How does a nanobody grip a surface where oily and aromatic side chains lie among charged and polar ones? Covering the first kind sheds water profitably, while covering the second has a cost unless new partners are supplied. Our target, the ribosome silencing factor from Succinivibrio, poses this problem across its strands, helices and loops. Every structure and binding effect here is computed, not measured.

Target: MQTENHNTENLLERCLSILSDSKAHDIVNIDVSKASSLCDNAVICTGTSNRHVSAIAKRLEDKLYEYGYKHITLSGEQTGEWVIADLGEVMVHIMQDEVRRRYELDDLFNCMALGEA

Starting nanobody: QVQLQESGGGLVQAGGSLRLSCAGSGRISDFLRVAWFRQAPGKEREFVSSILLPVDHPVYRDSVKGRFTIARDNAANAVYLQMNSLKPEDTAVYYCAAVDDDTKEKYWGQGTQVTVSS

The predicted pose of the binder on its target:
């Protein structure tokens, strides 16, 4: 019944659902709240092309706006190789497979990180 | 051998500005992430800001958001932290840190003192 705490939990759940509906691959959610002062969860997923990556990011932004989340910062959308959707408590990394393997964010977040790896 | 060097620290009155710079012996584009941390005497080192270089995505500690700006300066081969509207609580040694793109190894600078007087 608590709307304000409910918003944080709902944000992550809605983010994951939208990514799945957008056909993002290999969606991984990592709790980084103990390793990061800037967000509670890092979500990593894969798009199949630069257009698919950009489309996932746009759909995420649009759908979350419909749910009332107005302040979303996107970075990297011009190339579509790696787009970050910064949602505050949740940070979403949408990447092409080659880029995701290149930077190894899954391992970095799970092991030791420079604060915000 | 990667070495990071901070510069731009100093003494400034409250409300003033400073620009810190972090430069390495190699190309700054070889890093995945560059970050600024700070440590005041008797306190734990705390995150201030970072930039994820491949996508130029900045992140800020809440208490500095709107006052500090992190950005890459490709011409200077450096990352800077522009600190505006400084407060006495911003007084600390500021450290630059970077994660190598390929090896994922973390490197730290030696630190630069920032002192904000009232």
């Amino acid at each position: 019944m608590q709307t304000e705490n409910h918003n944080t939990e709902n944000l992550l759940e809605r983010c994951l659902s939208i990514l799945s509906d957008s056909k993002a691959h290999d969606i991984v959610n990592i709790d980084v709240s103990k390793a990061s002062s800037l967000c509670d969860n890092a979500v990593i997923c894969t798009g199949t092309s630069n257009r698919h990556v950009s489309a996932i990011a746009k759909r995420l932004e649009d759908k979350l706006y419909e749910y009332g989340y107005k302040h979303i910062t996107l970075s990297g959308e011009q190339t579509g190789e790696w787009v970050i959707a910064d949602l505050g408590e949740v940070m979403v990394h949408i990447m092409q497979d080659e880029v995701r393997r290149r930077y190894e964010l899954d391992d970095l977040f799970n092991c030791m990180a420079l604060g915000e790896a | 051998q990667v070495q990071l060097q901070e510069s731009g620290g100093g003494l400034v009155q409250a409300g003033g500005s400073l620009r810190l710079s972090c430069a390495g012996s190699g190309r700054i584009s070889d890093f995945l992430r560059v970050a600024w941390f700070r440590q005041a005497p008797g306190k734990e080192r705390e995150f201030v800001s970072s930039i994820l270089l491949p996508v130029d995505h900045p992140v800020y500690r809440d208490s500095v958001k709107g006052r500090f700006t992190i950005a890459r300066d490709n011409a200077a081969n450096a990352v800077y932290l522009q600190m505006n509207s400084l407060k006495p609580e911003d007084t600390a040694v500021y450290y630059c840190a970077a994660v190598d793109d390929d090896t994922k190894e973390k490197y730290w600078g030696q630190g630069t003192q920032v002192t904000v007087s009232s």

Numbering is sequential along each chain, not by an antibody scheme. Each candidate is built on, and compared with, the incumbent, the best design so far.

## Candidate 1

In the binder's CDR3, D101 forms a salt bridge with target R102 and rests against Y103. What does D101I do to binding strength?

Prediction: It increases, and the swap is kept. Isoleucine gives up the salt bridge but still meets Y103, whose ring probably prefers an uncharged neighbour.

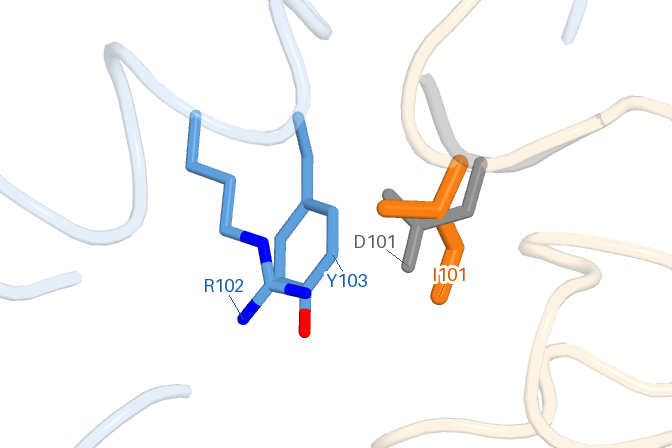
D101I beside target R102 and Y103, with the old side chain gray, the new one orange and target residues blue. Here and below, any dashes link polar atoms that lie close in one sampled model; a bond that most other predictions lack is treated as absent in the text.

## Candidate 2

In CDR2, L52 touches target W82, while D56 has no steady partner. Does L52W+D56G improve complementarity?

Prediction: Yes, binding improves greatly, and both swaps carry forward. Tryptophan spans target W82, I84 and H93 on the strands and helical L105, L108 and F109. Filling this largely hydrophobic patch is the likely gain, though glycine may also help the loop settle.

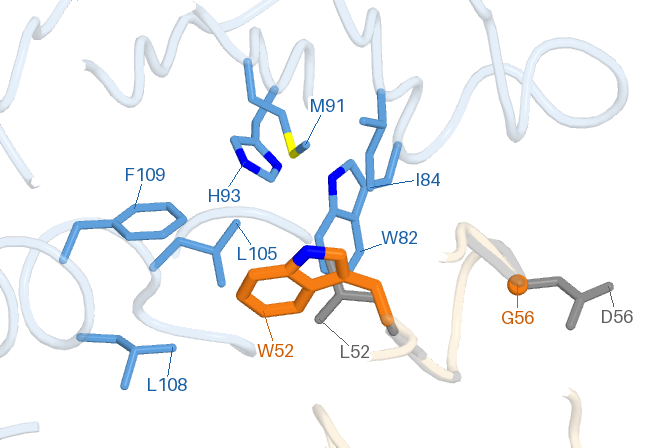
L52W+D56G with target W82, I84, H93, L105, L108 and F109.

## Candidate 3

CDR1's L32 lies against target W82 and Y103, and CDR2's V59 against M91. Does L32D+V59L give the target a stronger partner?

Prediction: No, a much weaker one. D32 loses W82, and L59 meets target L38 instead of M91. A charge beside aromatic rings is a plausible cost, but either swap could contribute.

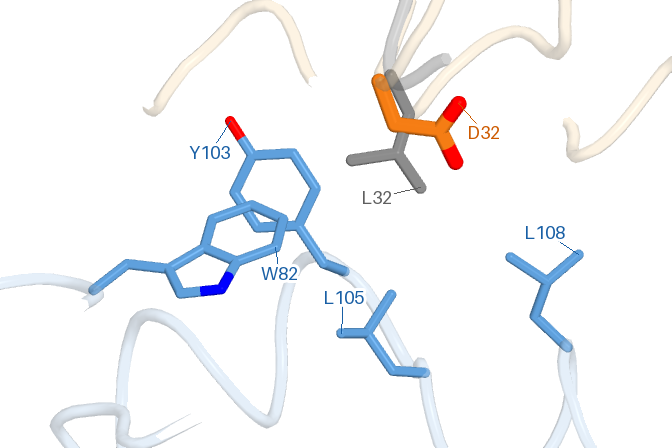
L32D near target W82 and Y103.

## Candidate 4

CDR1's R33 grazes target S37, and V59 contacts M91. How would you describe the effect of R33I+V59W on binding?

Prediction: Strongly negative, most likely. I33 only brushes target L108, while W59 reaches L38, D86 and M91. The ring may crowd D86, or the lost positive charge may matter.

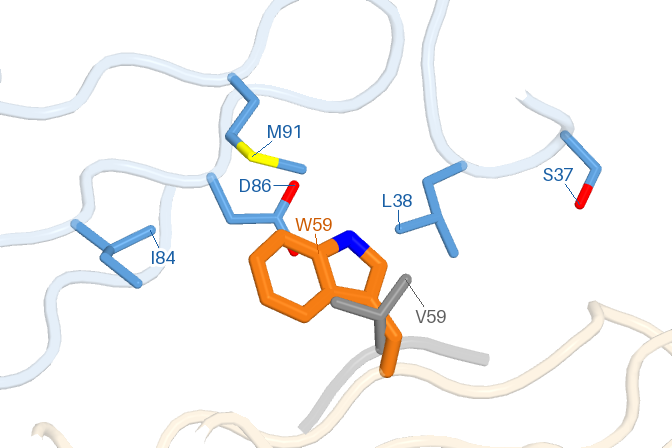
V59W among target L38, D86 and M91.

## Candidate 5

CDR2's H57 hydrogen-bonds to target S75 and D86 and touches T73 and I84; P58 just reaches D86. How would H57D+P58Q change the interaction?

Prediction: It would weaken it greatly. D57 keeps S75 and I84 but loses T73 and D86, and Q58 finds no steady partner. Aspartate probably repels D86, and removing proline may loosen the loop.

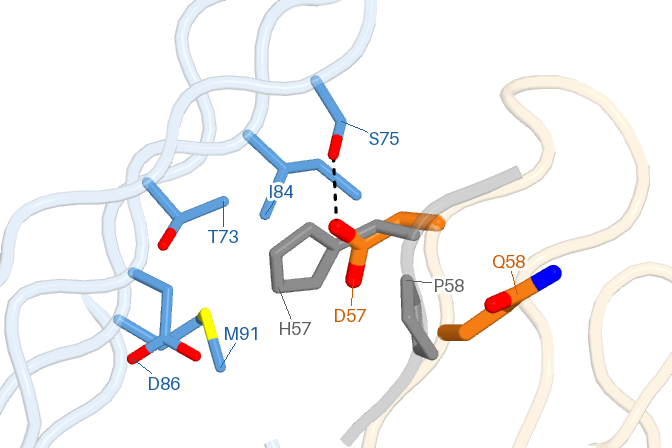
H57D+P58Q near target T73, S75, I84 and D86.

## Candidate 6

W52 covers the target's hydrophobic patch, and CDR3's D102 skims target R102. What is the impact of W52R+D102G on binding strength?

Prediction: It falls sharply. The model cannot place this nanobody reliably, so its contacts are unknown. A charge in that oily patch is the likelier cause.

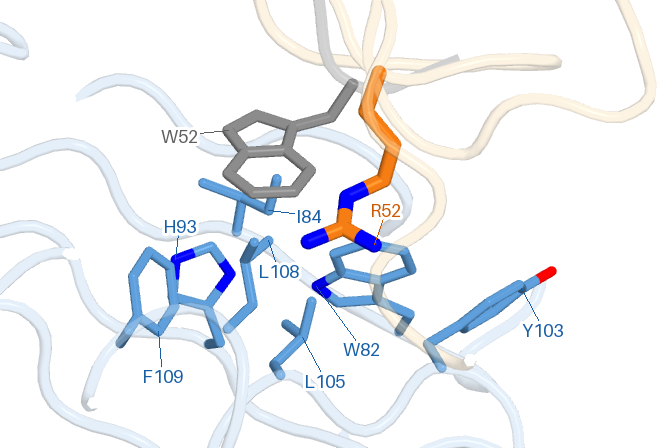
W52R, laid onto the earlier design's pose, near target W82, I84, L108 and F109.

## Candidate 7

L32 and CDR2's P54 both lean on target W82 and Y103. Does L32Q+P54A make a better fit?

Prediction: No, binding worsens. Q32 retains only Y103 and A54 only W82, suggesting that the polar and smaller replacements cover these rings less well.

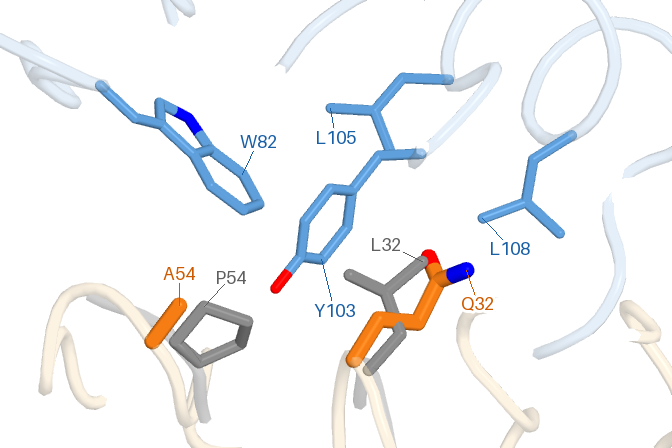
L32Q+P54A beside target W82 and Y103.

## Candidate 8

H57 bridges target S75 and D86. Does H57Q alone offer a stronger partner than the incumbent?

Prediction: No, a far weaker one. Glutamine keeps the S75 hydrogen bond and touches I84, but loses D86 and T73. No negative charge is added this time, so histidine's shape and its bond to D86 probably matter in themselves.

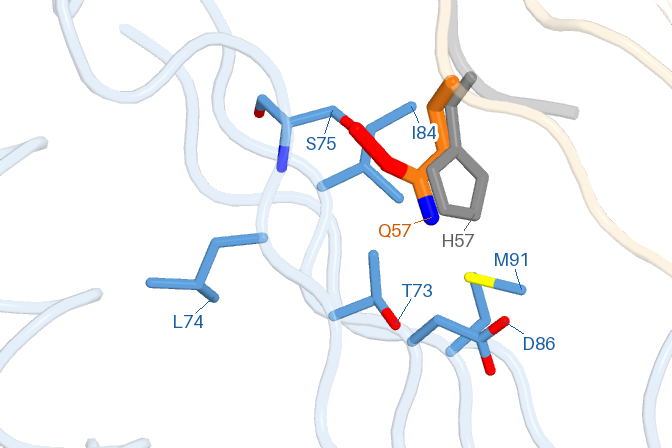
H57Q near target T73, S75, I84 and D86.

## Candidate 9

CDR3's K104 hydrogen-bonds to the backbone of target R102 and lies along Y103 and E104. How would you rate K104L for binding?

Prediction: Negative, most likely. Leucine touches target E104 and L108 but cannot make that bond. This edge, with acidic E104, seems to suit a charged tip.

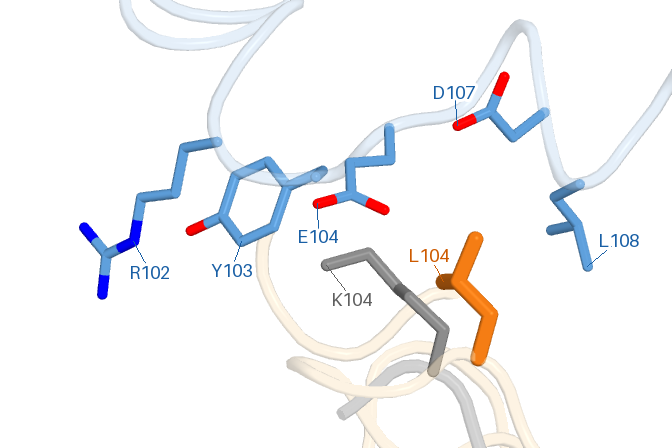
K104L near target R102, Y103, E104 and L108.

## Candidate 10

R33 makes only glancing contact with target S37. How would R33V alter the interaction?

Prediction: It would weaken it. Valine has no steady target contact, and binder W52 loses target L105. These small changes explain little; a long, positive side chain may help indirectly.

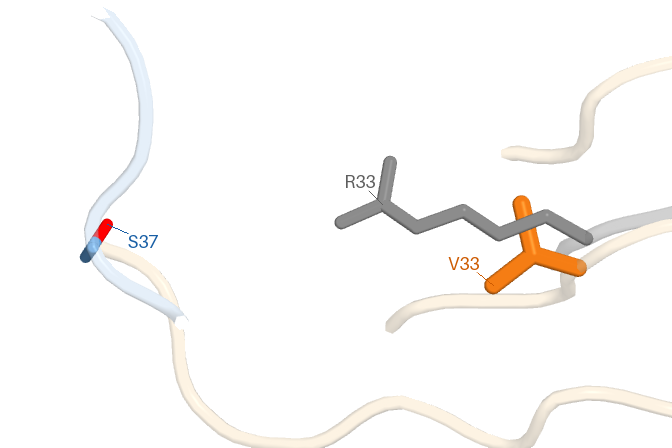
R33V near target S37.

## Candidate 11

L32 meets target W82 and Y103, while binder D102 hardly reaches target R102. What happens to binding strength with L32F+D102I?

Prediction: It decreases. F32 keeps both rings and adds target L105 and L108, while I102 has no steady contact. Binder W52 loses L105 and K104 loses Y103, so phenylalanine may displace its neighbours, although D102I could also be responsible.

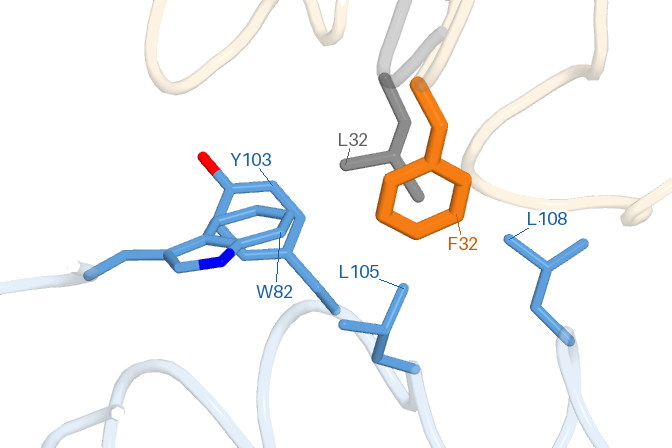
L32F among target W82, Y103, L105 and L108.

## Candidate 12

In CDR1, L32 sits against target W82 and Y103, and R33 brushes S37. Does L32I+R33K improve complementarity?

Prediction: Yes, binding improves, and this becomes the incumbent. I32 holds both rings, K33 grazes target M112, and binder K104 gains a hydrogen bond to the backbone of target Y103. Other contacts fade, including binder W52's with L105, so the cause is unclear. Both swaps preserve chemical character while adjusting shape.

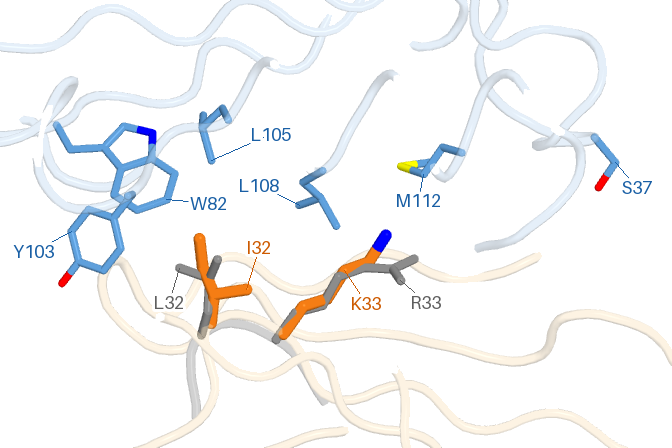
L32I+R33K with target S37, W82, Y103 and M112.

## Candidate 13

H57 bonds to target S75 and D86, and I101 rests on Y103. Would H57F+I101K make a stronger partner?

Prediction: No, a much weaker one. F57 keeps histidine's neighbours and adds target M91, but makes neither hydrogen bond; K101 still touches Y103. The lost bonds are the likely cost, though lysine near target R102 may add to it.

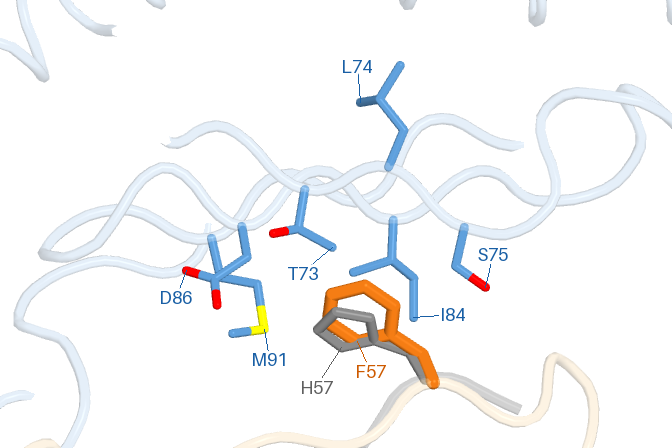
H57F among target T73, S75, I84, D86 and M91.

## Candidate 14

I101 contacts target Y103. How would you describe the effect of I101T on binding?

Prediction: Negligible, most likely, so the incumbent stays. Threonine also meets Y103, suggesting that the earlier gain here owes more to removing aspartate than to isoleucine itself.

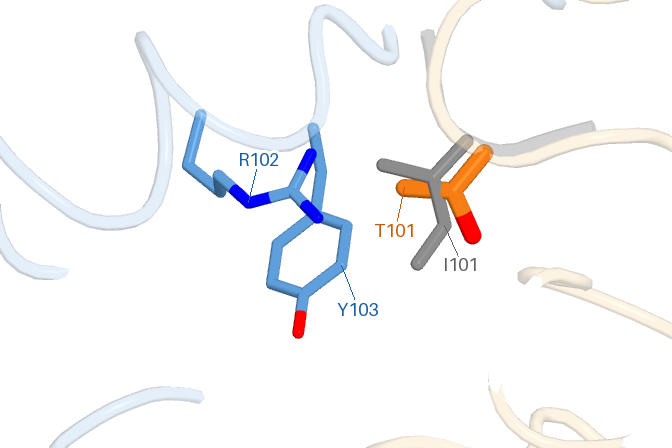
I101T beside target R102 and Y103.

## Candidate 15

P54 touches target W82 and Y103, and I101 touches Y103. How would P54I+I101M change the interaction?

Prediction: It would weaken it. Both new residues keep the same partners, so contacts do not explain the decline. Proline's rigidity may matter, or methionine may fit less well.

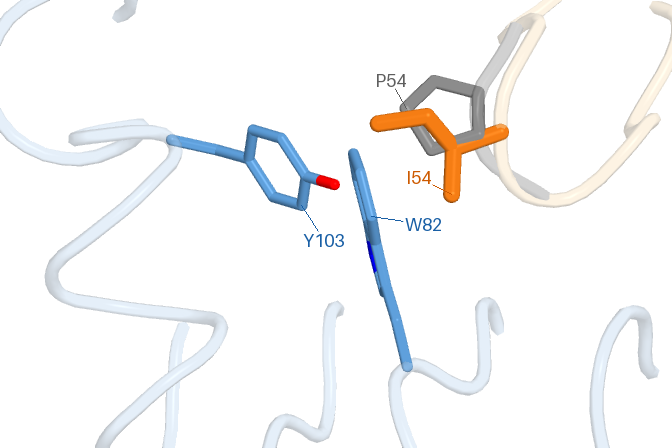
P54I against target W82 and Y103.

## Candidate 16

H57 pairs with target S75 and D86, while binder D102 lies at the interface's fringe. What does H57G+D102T do to binding strength?

Prediction: It drops steeply. G57 scarcely reaches S75, and T102 has no steady partner. Losing histidine's bonds and ring probably dominates, consistent with H57Q.

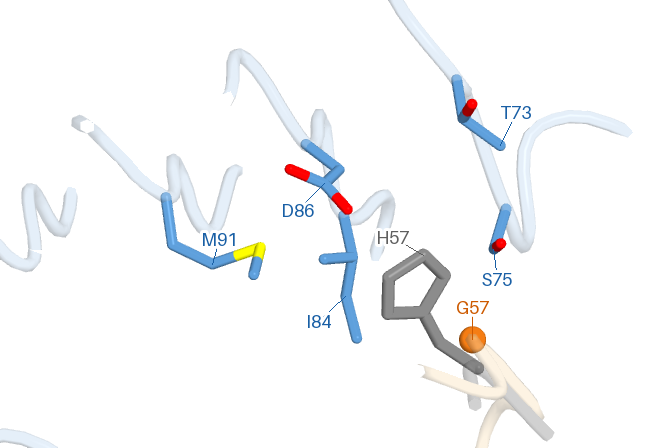
H57G near target T73, S75, I84 and D86.

## What the target asks for

The best design overall is candidate 12, which carries L32I+R33K+L52W+D56G+D101I. It is predicted to bind far better than the start, with a confidently modelled interface.

Final nanobody: QVQLQESGGGLVQAGGSLRLSCAGSGRISDFIKVAWFRQAPGKEREFVSSIWLPVGHPVYRDSVKGRFTIARDNAANAVYLQMNSLKPEDTAVYYCAAVDIDTKEKYWGQGTQVTVSS

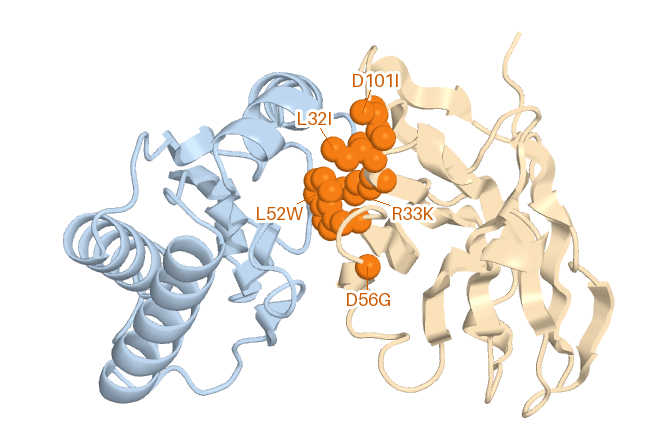
The final complex, with the target pale blue, the binder pale orange and side chains that differ from the start as orange spheres.

The predictions favor a hydrophobic centre with well-matched polar groups beside it. Binder position 52 is best served by tryptophan, spread over target W82, I84, H93, L108 and F109. A medium aliphatic residue at 32 and proline at 54 cover target W82 and Y103, although both positions are tested only in paired swaps.

Binder H57 looks the least replaceable polar residue, bonding to target S75 and D86. The predictions also favor lysine at binder 104 for its bond to the target backbone, a long positive residue at 33, and uncharged isoleucine or threonine at 101.

They argue against charge in the hydrophobic centre and against trading hydrogen bonds for nonpolar bulk. Designs with larger rings at 32 or 59 touch more of the target yet are predicted to bind less well, so added contact alone is a poor guide.